# Antibody substitutions against ribosomal protein bS20

The target was small ribosomal subunit protein bS20 from unclassified Candidatus Stahlbacteria.

Target sequence: MAHSHSVKKRIRQDRVKKIRNRRYKRHIKKEISTALSAAPDEKVTASSKAYSIIDRAAKRGVIHKNTAARKKSRLAKKTAV

Starting antibody Fv, numbered sequentially along each chain: VH: QVQLQQSGAELVKPGASVKLSCKASGYTFTNSLMYWVKQRPGQGLEWIGEIFPDINGTNFNEKFKSKATLTVDKSSSTAYMQLSSLTSEDSAVYYCTRIGLHTYWGQGTLVTVSA VL: DIQMTQSPASLSVSVGETVTITCRASENIYKQLAWYQQKQGKSPQLLVYAASNLADGVPSRFSGSGSGTQYSLKINSLQSEDFGSYYCQHILSSPSTFGGGTKLEIK

Predicted structure:
Amino acid sequence: MAHSHSVKKRIRQDRVKKIRNRRYKRHIKKEISTALSAAPDEKVTASSKAYSIIDRAAKRGVIHKNTAARKKSRLAKKTAV
Amino acid sequence: QVQLQQSGAELVKPGASVKLSCKASGYTFTNSLMYWVKQRPGQGLEWIGEIFPDINGTNFNEKFKSKATLTVDKSSSTAYMQLSSLTSEDSAVYYCTRIGLHTYWGQGTLVTVSA
Amino acid sequence: DIQMTQSPASLSVSVGETVTITCRASENIYKQLAWYQQKQGKSPQLLVYAASNLADGVPSRFSGSGSGTQYSLKINSLQSEDFGSYYCQHILSSPSTFGGGTKLEIK
């Protein structure tokens, strides 16, 4: 029953990745929202954290690199004014 | 008032490891990134990497990915950088920094690698 | 990685002169750029954030400008305390690279 154990292992690994990806996407949304609503004196700090989380998510395959670039450019335009 | 207090100077032998600390106060430690920066004597600034204290997430400059390990202790609001397999190229001042309206830099830790 | 090209590498200037230092990013950084001053033996200090906003306590003779890939720091009517090294840094992506620096010397 070696293939039965391999299937069970794959199912567990897929579930773990799905939970991880949801946590990253939720964290990205939280940090973008925080940066948009931050007071002027904390806006740079909040933006830099959002950029870094977006980049890590892209490196880990949670979002595509093009999606990451778009999220960062939109945030930068909204916080630069 | 935000302060980043770094550990004292290190004199170490080639091949050894060293662990540098950066204690943060005056802000919510888990809300901000901590950056680490290298400056060799008479040289410019090099970005080493960053850590998100709230989830222990890290991003590195590829040059330093195998050299540096970043950790935090949330209970003491302290960030750590361990440098491994030290060579003379690692002799530098190392800074921790928090980016913001008032970007705060630690005072720097001098690491000297000498036989 | 976004590369930051800073120029000039050094300047020798007199008190009272006006200085311009430039940074070029290898791609659009959407004004996510900081300028730092570092005096010898000291930690860097923030001068400008988000390309054009002066940090608290920075004299108005400093100004930052630029967008896209081209950014500048201008120092009007240079004072003796302004000599030292200057660095740009982008904060859009990891790694958040620095420019190579500009050493501003008195002459």

All structures and binding effects described here were computational predictions, not measurements.

## Heavy-chain CDR-H3

Under heavy-chain L101D, the interface with the target was predicted to become far weaker. Leu101 had packed against Asp41 in a target loop, and the variant could not be placed reliably. Repulsion between the aspartates was a possible cause, but no dependable structure supported it.

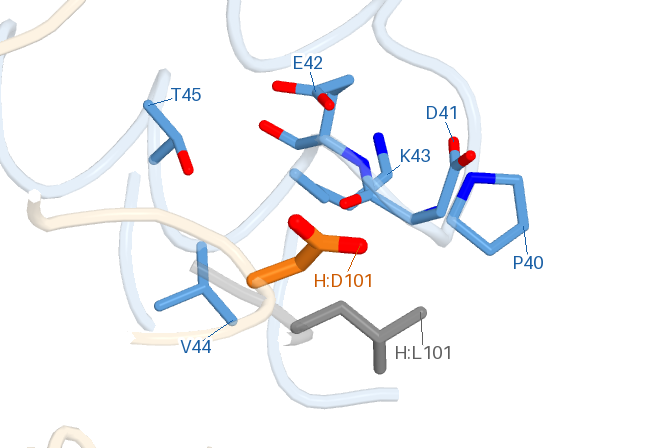
Heavy-chain L101D laid onto the earlier pose near target Pro40 to Thr45, with the old side chain gray, the new one orange and target residues blue. These views use one predicted model apiece and draw its polar contacts as dashes; the description keeps to bonds found in a majority of the models.

Once heavy-chain R98Y was introduced, the modelled interaction weakened. Arg98 had formed a salt bridge with target Glu42. The uncharged tyrosine kept no steady contact and the binder shifted, suggesting that the bridge had helped position it.

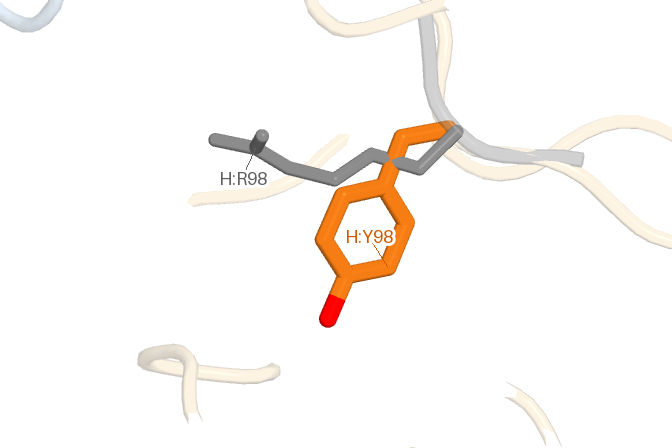
Heavy-chain R98Y, with the old binder laid onto the new pose and no target residue close enough to draw.

Once heavy-chain R98K was made, the binder was expected to grip the target more loosely than the running best did. Lysine kept the charge but lost the bridge to target Glu42 and only grazed Thr45. Arginine's longer reach probably mattered in this arrangement.

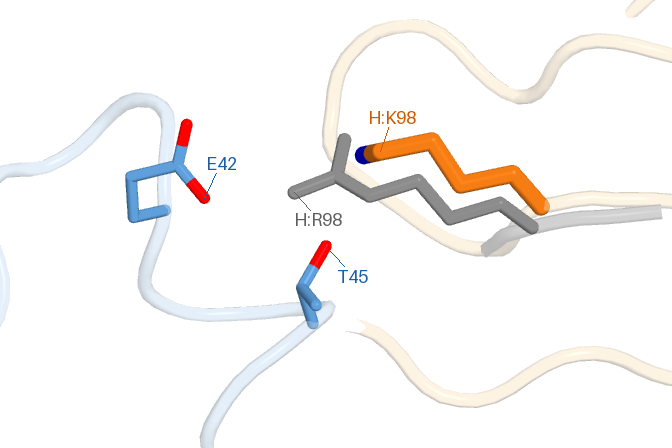
Heavy-chain R98K with target Glu42 and Thr45.

## Loops facing the target helix around Ser52

For the variant with heavy-chain N31Y + heavy-chain F52I + light-chain S94N, predicted binding deteriorated sharply. Heavy-chain Asn31 had brushed target Lys49, and Phe52 had packed on target Ser52, Ile53 and Arg56. The backbone of light-chain Ser94 had hydrogen-bonded to target Asp55. No dependable pose emerged, and no single substitution could be blamed.

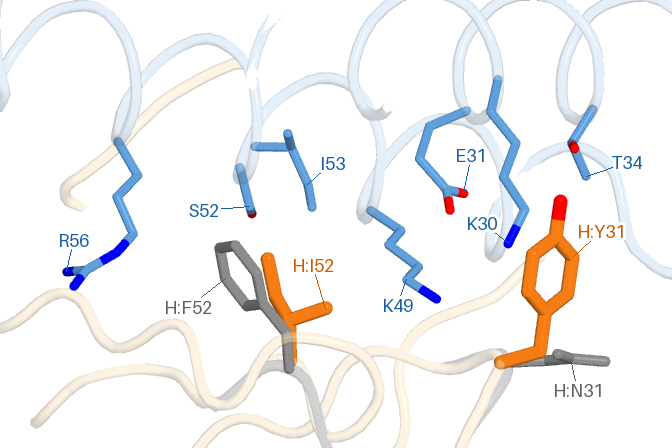
Heavy-chain F52I + N31Y laid onto the earlier pose near target Lys49, Ser52, Ile53 and Arg56.

The heavy-chain L33F variant was predicted to bind much worse. Leu33, in CDR-H1, had rested against target Ser48, Lys49 and Ser52, whereas phenylalanine left the binding arrangement uncertain. A rigid ring may have fitted poorly so close to the helix.

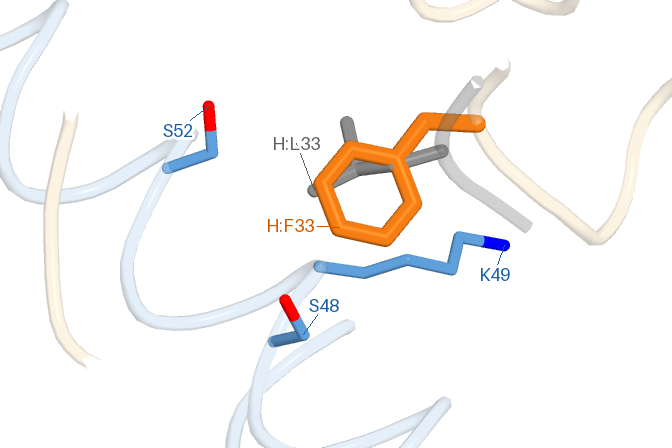
Heavy-chain L33F with target Ser48, Lys49 and Ser52.

Under heavy-chain S32E, the computed interface became far weaker. Ser32 had made only glancing contact with target Thr45 and Lys49, and the variant had no trustworthy pose. The old contacts did not explain so large a loss.

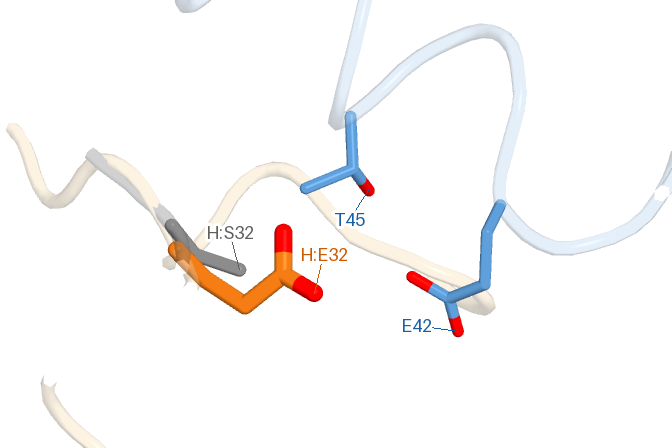
Heavy-chain S32E laid onto the earlier pose near target Glu42 and Thr45.

Once heavy-chain F52R + heavy-chain I99L + light-chain Y49F was introduced, the predicted interaction weakened. Heavy-chain Arg52 packed on target Lys49 instead of Ser52, Ile53 and Arg56. Heavy-chain Leu99 kept the backbone hydrogen bond to target Thr45 and added packing on Val44, while light-chain framework position 49 moved from target Val44 to Val81.

In the shifted pose, heavy-chain Asn31 and Arg98 gained contacts with target Glu42 and Asp41, respectively. These apparently did not offset the loss of heavy-chain Leu33 packing on target Ser48 and Ser52, and of the heavy-chain Glu50 hydrogen bond to that same Ser52.

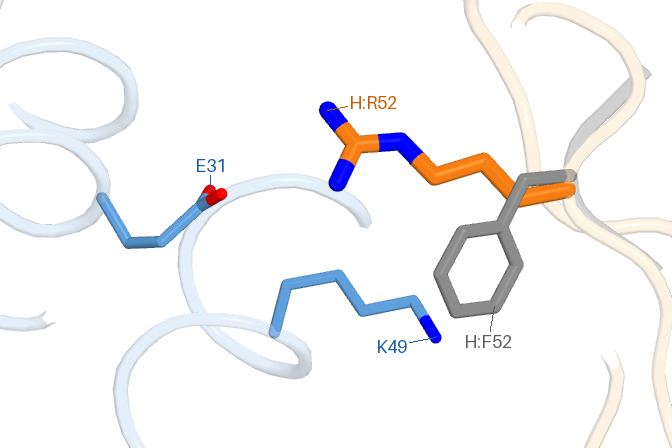
Heavy-chain F52R near target Glu31 and Lys49, with the old binder laid onto the new pose.

Once heavy-chain F52V was made, the binder was expected to grip the target more tightly than the running best did. Valine, in CDR-H2, kept the packing on target Ile53 and exchanged Ser52 and Arg56 for Lys49. Heavy-chain Asn59 gained a hydrogen bond to target Ser52, suggesting that removing the ring let neighboring residues settle against the helix. This design became the running best.

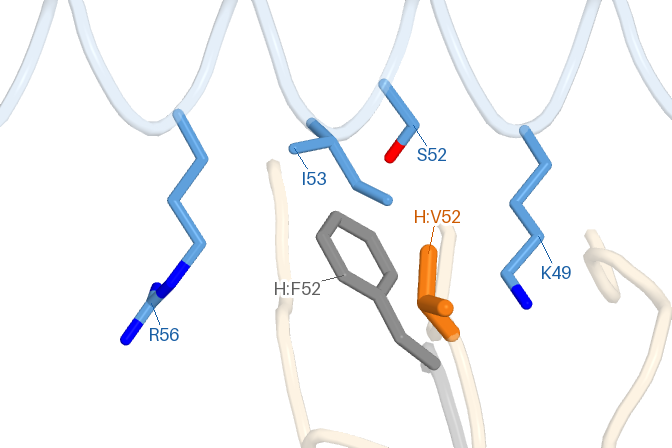
Heavy-chain F52V with target Lys49, Ser52, Ile53 and Arg56.

## Light-chain loops and their heavy-chain partners

For the light-chain L92F variant, predicted binding remained essentially unchanged. Leu92, in CDR-L3, had packed on target Tyr51 and Lys72. Phenylalanine also reached Ser73 and Ala76 and made a backbone hydrogen bond to Lys72. The added contacts brought no evident benefit, and the substitution was not retained.

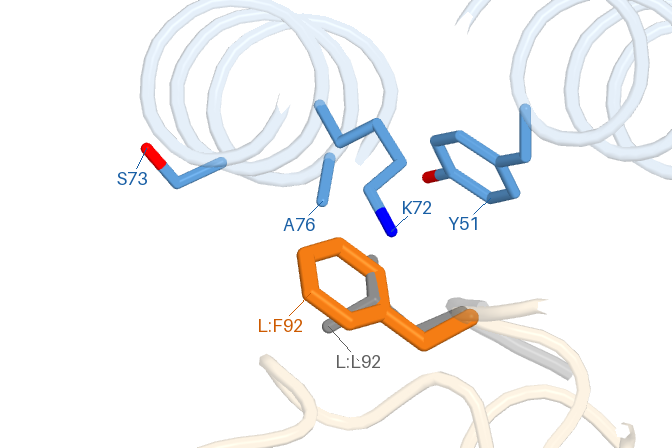
Light-chain L92F with target Tyr51, Lys72, Ser73 and Ala76.

The variant with heavy-chain G57L + light-chain Y30F + light-chain L92F was predicted to bind better. Heavy-chain Gly57 had scarcely met target Arg56, whereas leucine packed on both Ile53 and Arg56. Light-chain Phe30 preserved the tyrosine's packing on target Ser73, Ala76 and Lys77, and Phe92 again added contact with Ser73 and a backbone bond to Lys72. Heavy-chain Glu62 gained a salt bridge to target Lys59, although heavy-chain Lys65 also approached that positive charge and Thr58 lost its backbone bond to target Arg56.

The new hydrophobic packing at position 57 was a plausible contributor, but it was never tested alone. All three substitutions were carried forward.

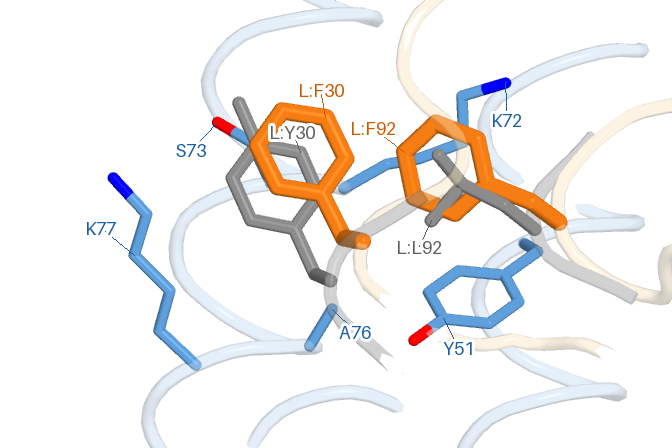
Light-chain L92F + Y30F with target Tyr51, Lys72, Ser73, Ala76 and Lys77.

Under heavy-chain L33D + light-chain Q32F + light-chain S94D, the modelled interface became much weaker. Heavy-chain Leu33 had packed on target Ser48 and Ser52. Light-chain Gln32 had hydrogen-bonded to target Tyr51 and packed on it and Ala76, while Ser94 had bonded to target Asp55. The variant could not be positioned with confidence. Burying a charge at position 33 or placing an acid beside target Asp55 could each have been costly, but their effects were not separated.

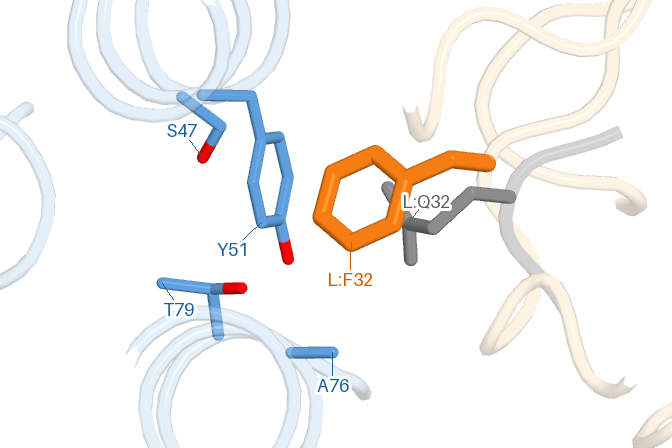
Light-chain Q32F with target Ser47, Tyr51, Ala76 and Thr79.

## CDR-H3 and CDR-L3

Once heavy-chain L101D was introduced into this running best, the predicted interaction strengthened. Leucine had packed only on target Asp41. Aspartate packed on Asp41, Glu42 and Val44, and hydrogen-bonded to the target backbone from Glu42 through Thr45 and to the Thr45 side chain. Its own backbone also bonded to Thr45, while heavy-chain Ile99 lost its bond there.

The target loop enters a helix at this point, so the carboxylate probably capped exposed backbone NH groups. The same substitution had been strongly unfavorable in the starting design, suggesting that capping depended on the intervening changes. This design became the running best.

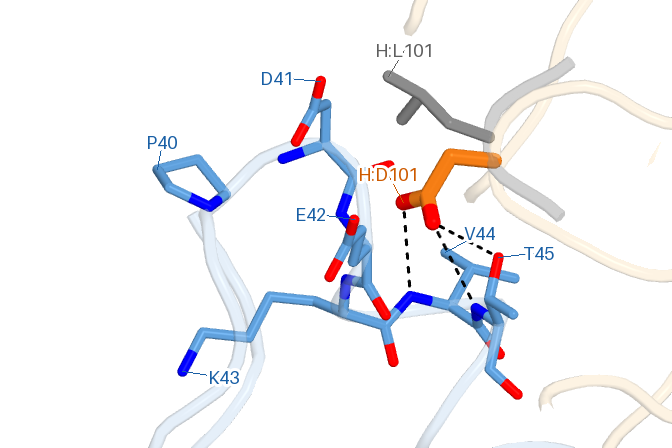
Heavy-chain L101D with target Pro40, Asp41, Glu42, Lys43, Val44 and Thr45.

Once light-chain S93D was made, the binder was expected to grip the target far more loosely than the running best did. Ser93 had hydrogen-bonded to target Lys72. Rather than pairing with that lysine, aspartate formed a salt bridge with target Arg26 in a different pose. On such a basic target, an added acid may find a competing partner.

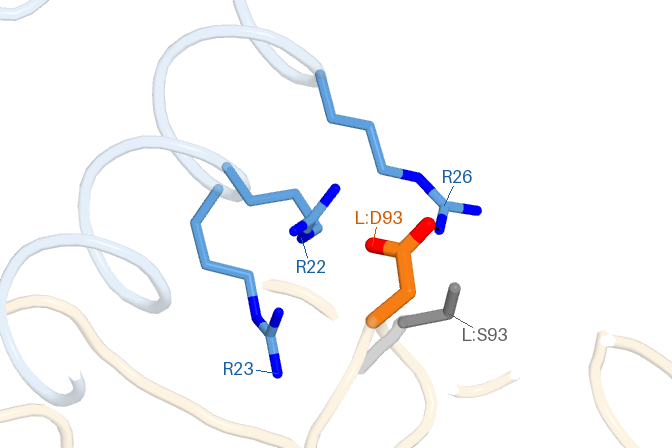
Light-chain S93D near target Arg22, Arg23 and Arg26, with the old binder laid onto the new pose.

For the heavy-chain G100I variant, computed binding deteriorated greatly. Gly100 had lain in light contact with target Val44 and Thr45. Isoleucine packed on Thr45, but heavy-chain Asp101 lost its packing and backbone bond at target Glu42, and heavy-chain Thr30 lost its bond to target Lys49. The branched side chain probably displaced the capping loop.

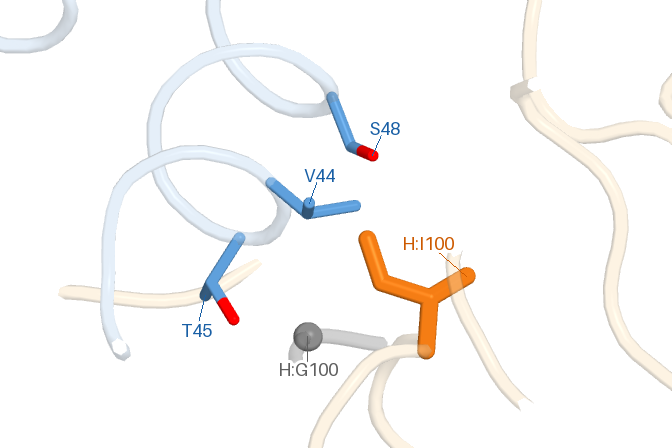
Heavy-chain G100I with target Val44, Thr45 and Ser48.

## Contacts around target Ser48 to Ser52

The heavy-chain L33Y variant was predicted to bind far worse. Leucine had packed on target Ser48 and Ser52, whereas tyrosine packed on Ser48 and Lys49. Light-chain Tyr49 gained contact with target Val44, but heavy-chain Asn59 lost a hydrogen bond to target Ser52, and Asp101 lost contacts with target Glu42 and Lys43. As with phenylalanine, a ring appeared to fit poorly here.

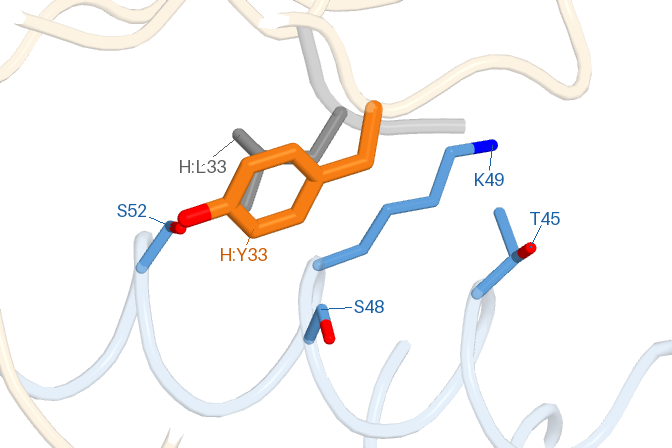
Heavy-chain L33Y with target Thr45, Ser48, Lys49 and Ser52.

Under light-chain F92I, the predicted interface became neither stronger nor weaker. Isoleucine preserved both the packing on target Tyr51 and Lys72 and the backbone bond to Lys72, so the aromatic ring appeared dispensable. The running best kept Phe92.

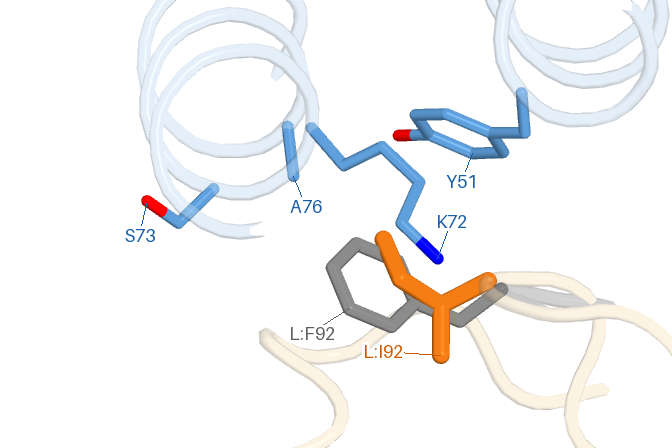
Light-chain F92I with target Tyr51, Lys72, Ser73 and Ala76.

Once heavy-chain L33H + R98N + G100Y was introduced, the modelled interaction weakened. His33 hydrogen-bonded to target Ser48 and Ser52, where leucine had packed, and lay against Ser48 and Lys49. Arg98 had by then only skimmed target Thr45, and asparagine made no lasting contact. Tyr100, like glycine, merely brushed target Val44 and Thr45. Heavy-chain Asn59 and Asp101 lost the same contacts as under L33Y, which probably outweighed the new bonds, although no substitution was isolated.

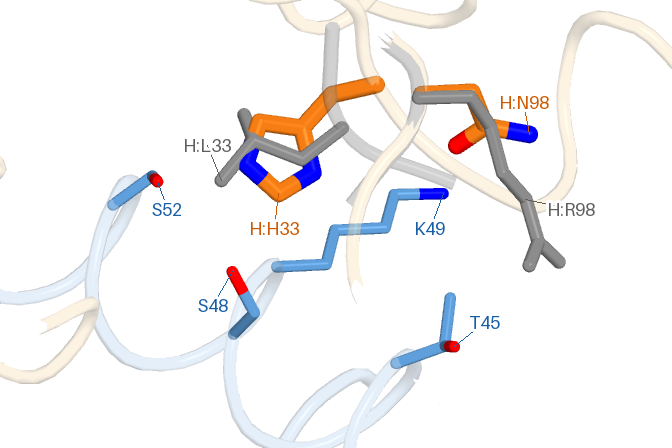
Heavy-chain L33H + R98N with target Thr45, Ser48, Lys49 and Ser52.

## The complete interface

The best design overall combined heavy-chain F52V + G57L + L101D with light-chain Y30F + L92F. It had a confidently modelled interface and was predicted to bind far better than the starting design.

Final sequence: VH: QVQLQQSGAELVKPGASVKLSCKASGYTFTNSLMYWVKQRPGQGLEWIGEIVPDINLTNFNEKFKSKATLTVDKSSSTAYMQLSSLTSEDSAVYYCTRIGDHTYWGQGTLVTVSA VL: DIQMTQSPASLSVSVGETVTITCRASENIFKQLAWYQQKQGKSPQLLVYAASNLADGVPSRFSGSGSGTQYSLKINSLQSEDFGSYYCQHIFSSPSTFGGGTKLEIK

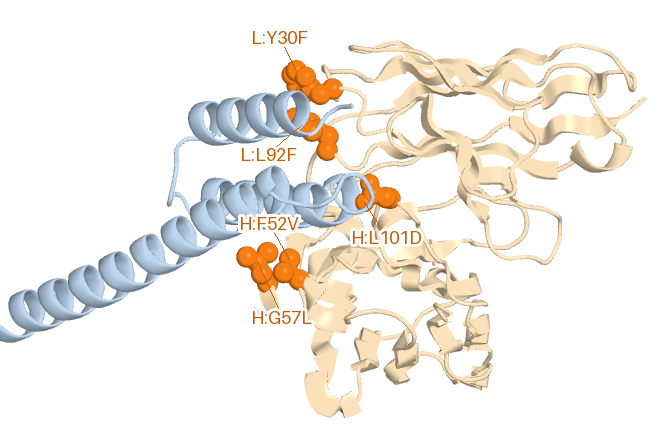
The whole final complex, with the target pale blue, the binder pale orange and side chains that differ from the start as orange spheres.

Along the target helix from Ser48 to Arg56, the predictions favored aliphatic side chains: heavy-chain Leu33, Val52 and, on less direct evidence, Leu57. Around them, heavy-chain Glu50 and Asn59 hydrogen-bonded to target Ser52, while Asp54 and Glu62 paired with target Lys49 and Lys59. At the start of that helix, they favored heavy-chain Asp101 beside Gly100, but only once the other substitutions were present. Heavy-chain Arg98 was preferred to lysine or tyrosine early on, although its salt bridge did not persist.

On the light chain, the favored design placed an aromatic residue at position 30 against target Ser73, Ala76 and Lys77, and Gln32 against target Tyr51. Position 92 accepted leucine, phenylalanine or isoleucine, while Ser93 and Ser94 bonded to target Lys72 and Asp55.

The predictions disfavored rings at heavy-chain position 33, bulk at heavy-chain position 100, and acids at heavy-chain position 32 or light-chain position 93. Overall, they favored side chains that preserved the hydrogen bonds to target Ser52 and the helix cap over those that added a local contact at their expense.